# Nanobody changes against endoplasmic reticulum protein 29 of Perkinsus olseni

The target was endoplasmic reticulum protein 29 from Perkinsus olseni, possibly just one domain of it, and the binder was a 125-residue nanobody (VHH).

Target sequence: MTIEWKRWRVALQRLVQEYFSSDSSERRAELLKEVKASSDQYKEHDLAKFYPTILEKVSVKGEEYCAKELTRITSMLDKTKDSINEDKREEMRGKTQVLNVCKAAAEAASKSGDEL

Starting nanobody: QVQLVESGGGSVQAGGSLRLSCAASGQTSSIATVGWFRQAPGKEREGVAALLIRFGLTYYADSVKGRFTVSLDNAKNTVYLQMNSLKPEDTALYYCAARTRLGRAVTDPAAYDYWGQGTQVTVSA

In silico complex, binder last:
């Protein structure tokens, strides 16, 4: 694991936390652009692609999206272990890592102030 | 405060097209999302399209995806819903709505603070 890879992961997690801490439409849109740019810079990392797409889904489907999607994917992985190839399962496990970051950030923001 | 006025409804045959307009006035710079909703007799109101203005993101319900397009004319403070390949199932009273806050699903009517009066769309077989 390179030092650049660790910095990239920490920076993206911070951007996600800031996204949920802001209730400004302008600021959230700016943060999503930063997430997209950072994710594209490090596109060779398998998890990078999940950050911008998950935040887009949050913007459309609401603050509970990450928790609901995490539950759905985790249940599906448990029920279908023999019916989905290992490459696809690994991709889904990667997505759950980013969904956990997102869920935690959304929950922390909800505790600090008024819900959106 | 924000006021919304819809126009462009009417009757068409199946396969036809209509373009709805949602003209906004008042404190329009505060608008974060414009949503289009529809309600058929005996049915619940459903979200069919939305535009998240600052994001440039759009949403379409599965039943209208590929047929409906939402767009914005900033100069006129007007959002359009282009409805192509219309089906009898699209017959409904159509509403535009605006919200100033984020966080809820764009399809959730409770997320929207300002509503138009509605415009009727009727699609005959």
């Amino acid at each position: 694991m390179t030092i650049e890879w660790k910095r990239w992961r920490v920076a993206l997690q911070r951007l996600v936390q800031e996204y949920f801490s802001s209730d400004s439409s302008e600021r959230r849109a700016e943060l999503l652009k930063e997430v997209k740019a950072s994710s594209d810079q490090y596109k060779e990392h398998d998890l990078a692609k999940f950050y911008p797409t998950i935040l887009e889904k949050v913007s459309v489907k609401g603050e509970e999206y990450c928790a609901k999607e995490l539950t759905r994917i985790t249940s599906m992985l448990d029920k279908t272990k023999d019916s989905i190839n290992e490459d696809k399962r690994e991709e889904m496990r990667g997505k759950t890592q980013v969904l956990n970051v997102c869920k935690a950030a959304a929950e922390a923001a909800s505790k600090s102030g008024d819900e959106l | 405060q924000v006021q919304l006025v819809e126009s462009g409804g009417g009757s068409v045959q199946a396969g036809g097209s209509l373009r709805l307009s949602c003209a906004a006035s008042g404190q329009t710079s505060s608008i974060a999302t414009v949503g289009w909703f529809r309600q058929a007799p005996g049915k619940e109101r459903e979200g069919v399209a939305a535009l998240l203005i600052r994001f440039g993101l759009t949403y379409y319900a599965d039943s209208v995806k590929g047929r409906f397009t939402v767009s914005l004319d900033n100069a006129k403070n007007t959002v359009y819903l282009q409805m192509n390949s219309l089906k009898p199932e699209d017959t409904a009273l159509y509403y535009c709505a605006a919200r100033t806050r984020l966080g809820r699903a764009v399809t959730d009517p409770a997320a929207y603070d300002y509503w138009g009066q509605g415009t009727q769309v009727t699609v005959s077989a």

Residues are numbered sequentially along each chain, not by an antibody scheme. The site spanned two mostly helical stretches of the target, Ser25 to Leu32 and Glu56 to Glu63, which the nanobody met with its CDR2 and CDR3 loops. All structures and binding effects below were computed, and none was measured. Each mutant was made from the best design so far, the incumbent, and compared with it.

## 1. F55W and R99P

With F55W and R99P, the mutant ranked far worse than the starting design. Phe55 in CDR2 had rested against the target's Arg28, Ala29, Leu32 and Ser59, while Arg99 in CDR3 only grazed target Ser59. The mutant could not be placed reliably on the target. Tryptophan may have been too bulky, or proline may have distorted CDR3, but the two effects could not be separated.

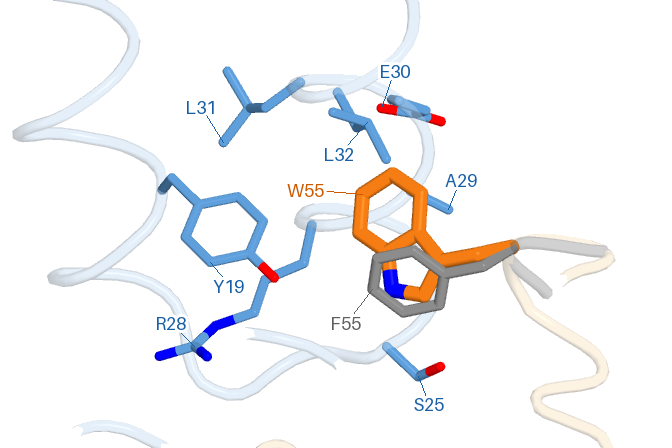
F55W overlaid on the earlier pose near target Arg28, Ala29 and Leu32, with the old side chain gray, the new one orange and target residues blue. Only one of the repeated predictions is pictured each time, with dashes for its possible hydrogen bonds; the text counts only contacts that most of the models share.

## 2. F55P and R104G

Pairing F55P with R104G greatly reduced predicted binding. Where Phe55 had bridged both stretches of the site, Pro55 merely brushed target Ala29. In CDR3, Gly104 kept the faint contact that Arg104 had with target Val60 and Gly62. The visible loss was at position 55, although a more flexible CDR3 could also have contributed.

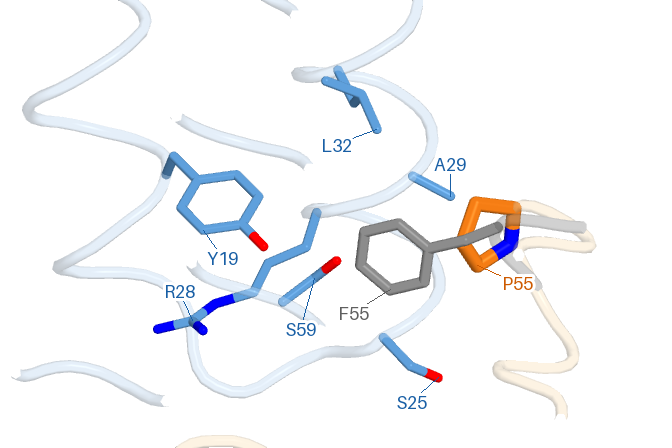
F55P with target Arg28, Ala29, Leu32 and Ser59.

## 3. L57F

The L57F mutant was predicted to bind worse. Leu57 in CDR2 had lain against target Glu56, and phenylalanine kept that contact while also reaching target Leu32 and Ser59. Touching more of the target did not help, perhaps because a rigid ring fitted beside the helix less comfortably than leucine.

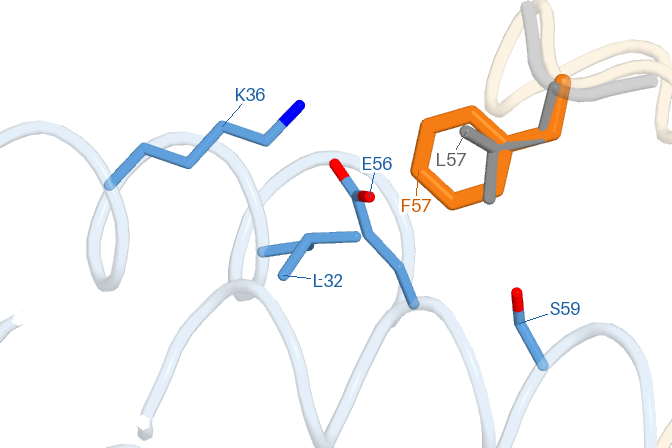
L57F with target Leu32, Lys36, Glu56 and Ser59.

## 4. L102I

With L102I, the mutant ranked better and became the incumbent. Leu102 in CDR3 had sat against the target's Ser25 and Arg28, and isoleucine added contact with the loop residue Asp23. The two side chains are equally large and similarly hydrophobic, so the gain probably came from shape, with the branch nearer the backbone suiting this spot in this design.

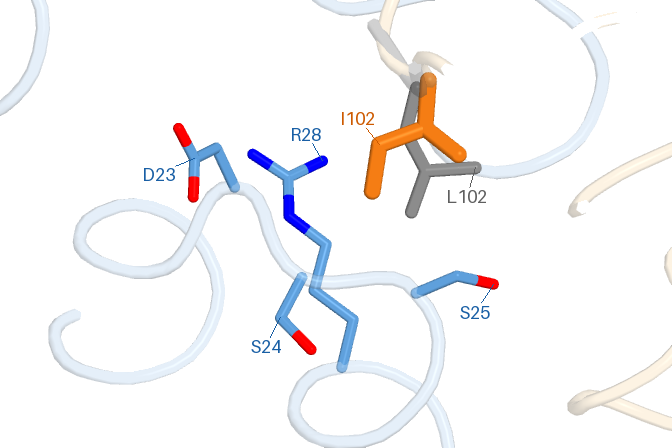
L102I with target Asp23, Ser24, Ser25 and Arg28.

## 5. A105P

Predicted binding was essentially unchanged by A105P, and the incumbent stayed. Alanine and proline at this CDR3 position both leaned on target Lys61. The loop apparently accommodated proline's constrained backbone without gaining from it.

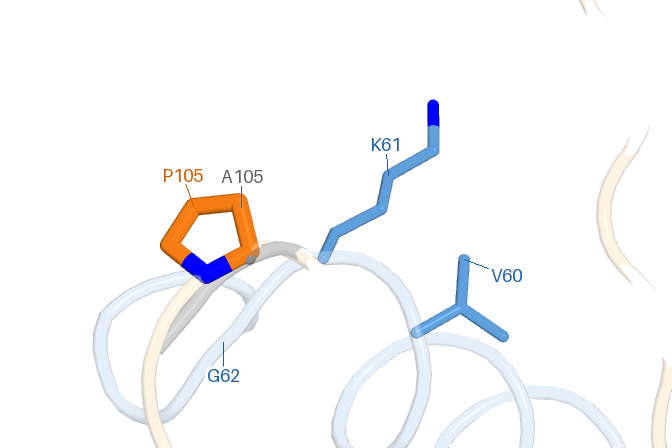
A105P with target Val60, Lys61 and Gly62.

## 6. L57F

Made this time alongside Ile102, L57F ranked worse than the incumbent. Phe57 kept leucine's contact with target Glu56 and added target Leu32, while the binder's Arg54 lost its salt bridge to target Glu26. The ring may have nudged CDR2 out of position. That loss was not seen in mutant 3, so a poor fit of the ring is the likelier shared cause.

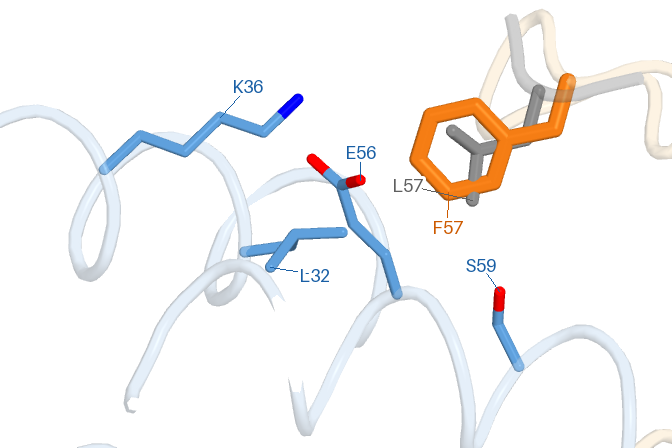
L57F with target Leu32, Lys36, Glu56 and Ser59.

## 7. R54H and V106M

The mutant carrying R54H and V106M was predicted to bind far worse. Arg54 in CDR2 had contacted target Ser25 and formed the salt bridge with Glu26. Val106 in CDR3 had nestled against target Val60, their backbones joined by a hydrogen bond. No dependable pose emerged for the mutant. Histidine is shorter than arginine and mostly uncharged, and methionine is longer than valine, so either could have upset the fit.

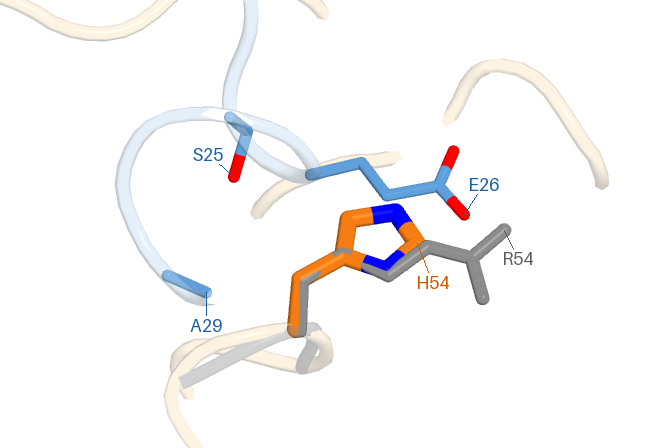
R54H with target Ser25, Glu26 and Ala29.

## 8. L52P and F55L

Together, L52P and F55L ranked far worse. The incumbent's Leu52 in CDR2 lay against target Ser59 and Val60, whereas Pro52 held no consistent contact. Leu55 retained only target Ala29 from phenylalanine's partners, and the binder's Arg54 came away from target Ser25. Proline may have reshaped CDR2, though this pair alone could not assign the loss to either change.

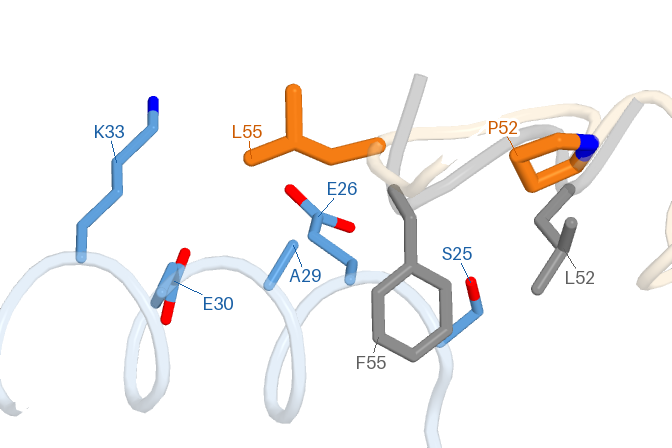
F55L and L52P, with the old binder overlaid on the new pose, near target Ser25, Glu26, Ala29 and Lys33.

## 9. L52D

On its own, L52D sharply reduced predicted binding. Leucine had covered target Ser59 and Val60, and with aspartate the binding position became uncertain. A carboxylate beside valine would probably give up water without finding a compensating partner, which suggested a need for a nonpolar side chain here.

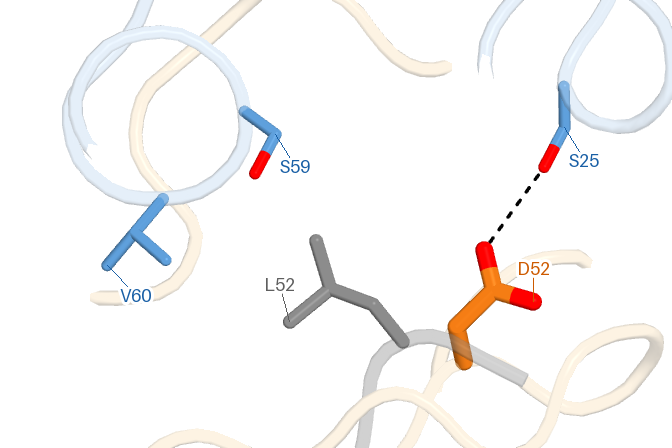
L52D with target Ser25, Ser59 and Val60.

## 10. S29I and L57W

The combination of S29I and L57W ranked far below the incumbent. Ser29 in CDR1 had made no lasting contact with the target, while Leu57 had sat on target Glu56. The mutant had no trustworthy pose. Crowding by tryptophan would agree with both L57F results, but an effect of isoleucine on CDR1 could not be excluded.

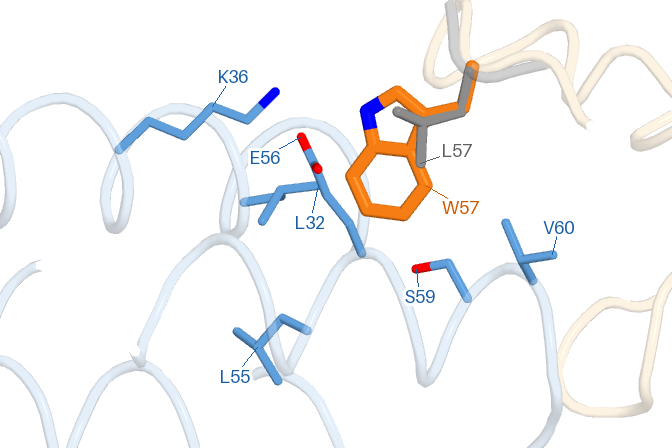
L57W overlaid on the earlier pose near target Leu32, Glu56, Ser59 and Val60.

## 11. L52F

With L52F, the nanobody was predicted to bind far worse. Leucine's contact with target Ser59 and Val60 gave way to an interface that could not be modelled reliably. Since phenylalanine is also nonpolar, hydrophobicity was evidently not enough, and the position seemed to need leucine's size and shape as well.

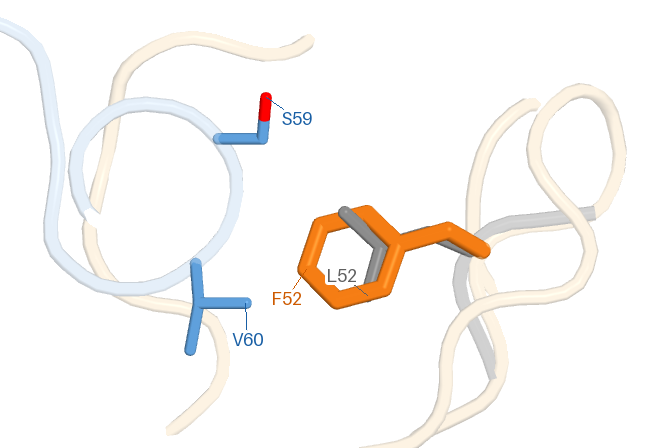
L52F overlaid on the earlier pose near target Ser59 and Val60.

## 12. A32Y and V106N

Predicted binding was much reduced by A32Y with V106N. The binder's Ala32 in CDR1 had only skimmed target Ser25, while Val106 had supplied packing and a backbone hydrogen bond to target Val60. The mutant found no convincing placement. Asparagine would put a polar amide against that valine, and tyrosine would need far more room than alanine, so both were plausible causes.

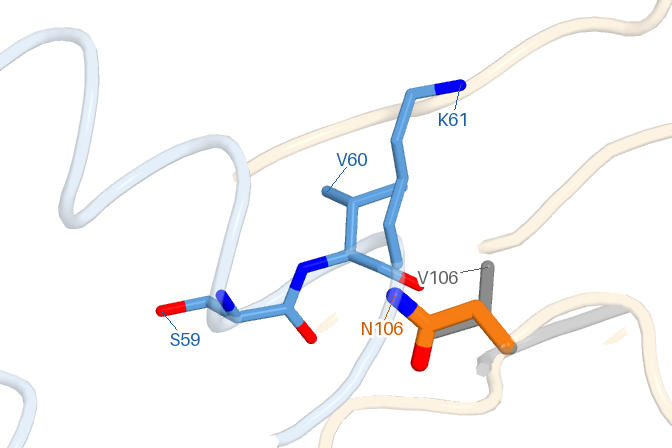
V106N overlaid on the earlier pose near target Ser59, Val60 and Lys61.

## 13. L52N and Y59F

The L52N and Y59F mutant ranked far worse. Both of the original binder residues had pressed on target Val60, with Leu52 also meeting target Ser59, and the mutant's pose was unresolved. Losing leucine's nonpolar fit would match the other results at position 52. The effect of removing the hydroxyl from Tyr59 was not isolated.

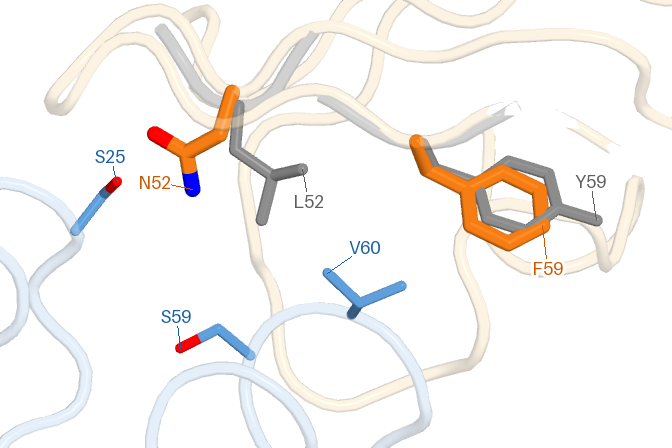
L52N and Y59F overlaid on the earlier pose near target Ser25, Ser59 and Val60.

## 14. S29A and R99K

Combining S29A with R99K greatly reduced predicted binding, and no reliable pose remained. The contacts did not explain this, as the binder's Ser29 had no regular target partner and Arg99 only brushed target Ser59. Both mutants that replaced Arg99 fared badly, as did both that replaced Ser29. These residues might support the loops, but neither was changed alone.

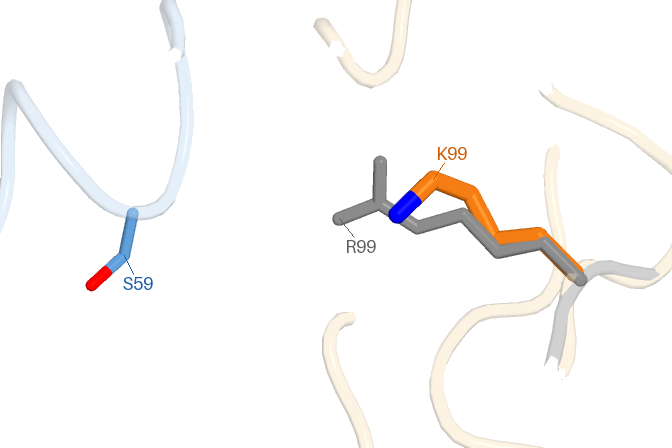
R99K overlaid on the earlier pose near target Ser59.

## 15. V106R

The single change V106R ranked far worse. Valine had fitted against target Val60 beside their backbone hydrogen bond, and with arginine the complex could not be predicted with confidence. Arginine has the same backbone groups, so its long, charged side chain was the probable obstacle, especially near target Lys61. A need for a compact nonpolar residue would also fit the methionine and asparagine mutants.

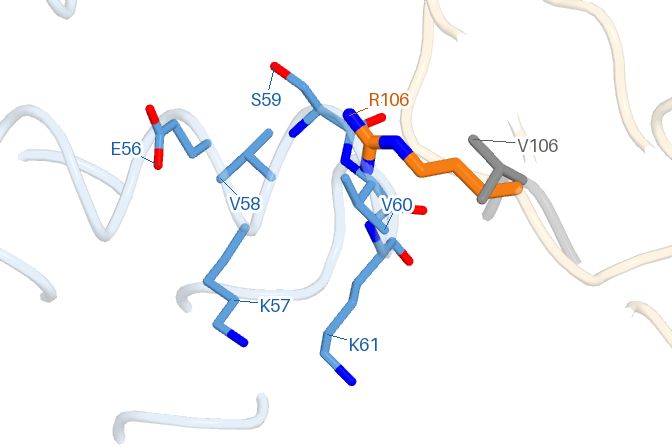
V106R overlaid on the earlier pose near target Glu56, Ser59, Val60 and Lys61.

## 16. F55L and I102L

With F55L and I102L, predicted binding was improved, and this mutant became the incumbent. Leu55 kept to the target's nonpolar Ala29 and Leu32, giving up phenylalanine's contacts with Arg28 and Ser59. The restored Leu102 still lay against target Ser25 and Arg28, and it met Asp23 through a backbone hydrogen bond in place of isoleucine's packing. The binder's Arg101 also gained contact and a salt bridge with that aspartate. The smaller residue at position 55 may have let CDR3 settle closer to the target loop.

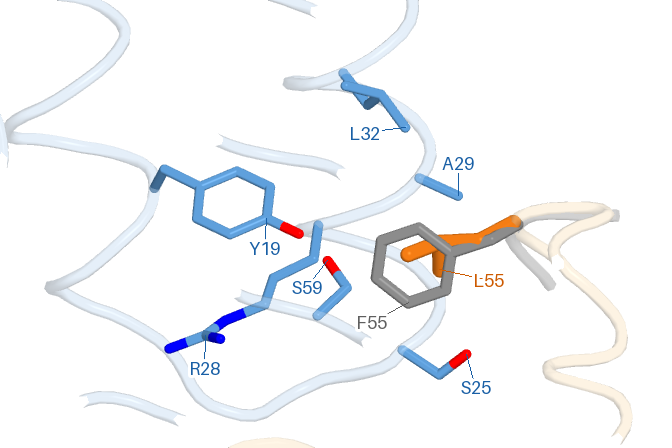
F55L with target Arg28, Ala29, Leu32 and Ser59.

## The best design

Mutant 16 was the best overall, ranking far better than the start with a confidently predicted interface.

Final nanobody: QVQLVESGGGSVQAGGSLRLSCAASGQTSSIATVGWFRQAPGKEREGVAALLIRLGLTYYADSVKGRFTVSLDNAKNTVYLQMNSLKPEDTALYYCAARTRLGRAVTDPAAYDYWGQGTQVTVSA

Because I102L undid the earlier L102I, this design differed from the start only by F55L, which therefore accounted for the overall predicted gain. That also pointed to L52P as the main problem in mutant 8. Whether Leu55 would do as well with Ile102 and an intact Leu52 remained untested.

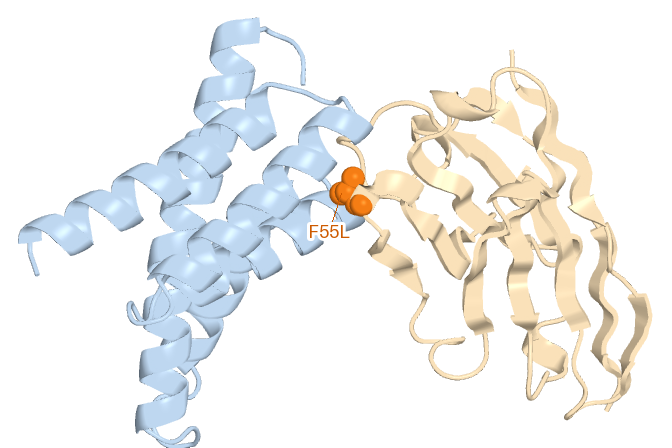
The whole final complex, with the target pale blue, the binder pale orange and the side chain that differs from the start as orange spheres.

## What this target wants from a binder

The predictions favored well-fitted, medium-sized nonpolar side chains. In CDR2, that meant Leu52 against target Ser59, Leu55 against target Ala29 and Leu32, and Leu57 against target Glu56 and Val60. The binder's Tyr59 and Val106 also gathered around target Val60.

In CDR3, the best model had backbone hydrogen bonds from Leu102, Gly103 and Val106 to target Asp23, Glu63 and Val60, respectively, with the positive Arg101 paired to target Asp23. Position 102 accepted leucine or isoleucine, and position 105 accepted alanine or proline. Back in CDR2, Arg54 stayed against target Ser25 and Glu26 without its original salt bridge, so that bond appeared dispensable.

The predictions argued against aspartate or phenylalanine at binder position 52, phenylalanine at 57 and arginine at 106. Proline at 52 or 55, tryptophan at 55 or 57, and replacements of Ser29 or Arg99 also looked risky, though they were tried only in pairs. A larger side chain that reached more of the target was no guarantee of better predicted binding.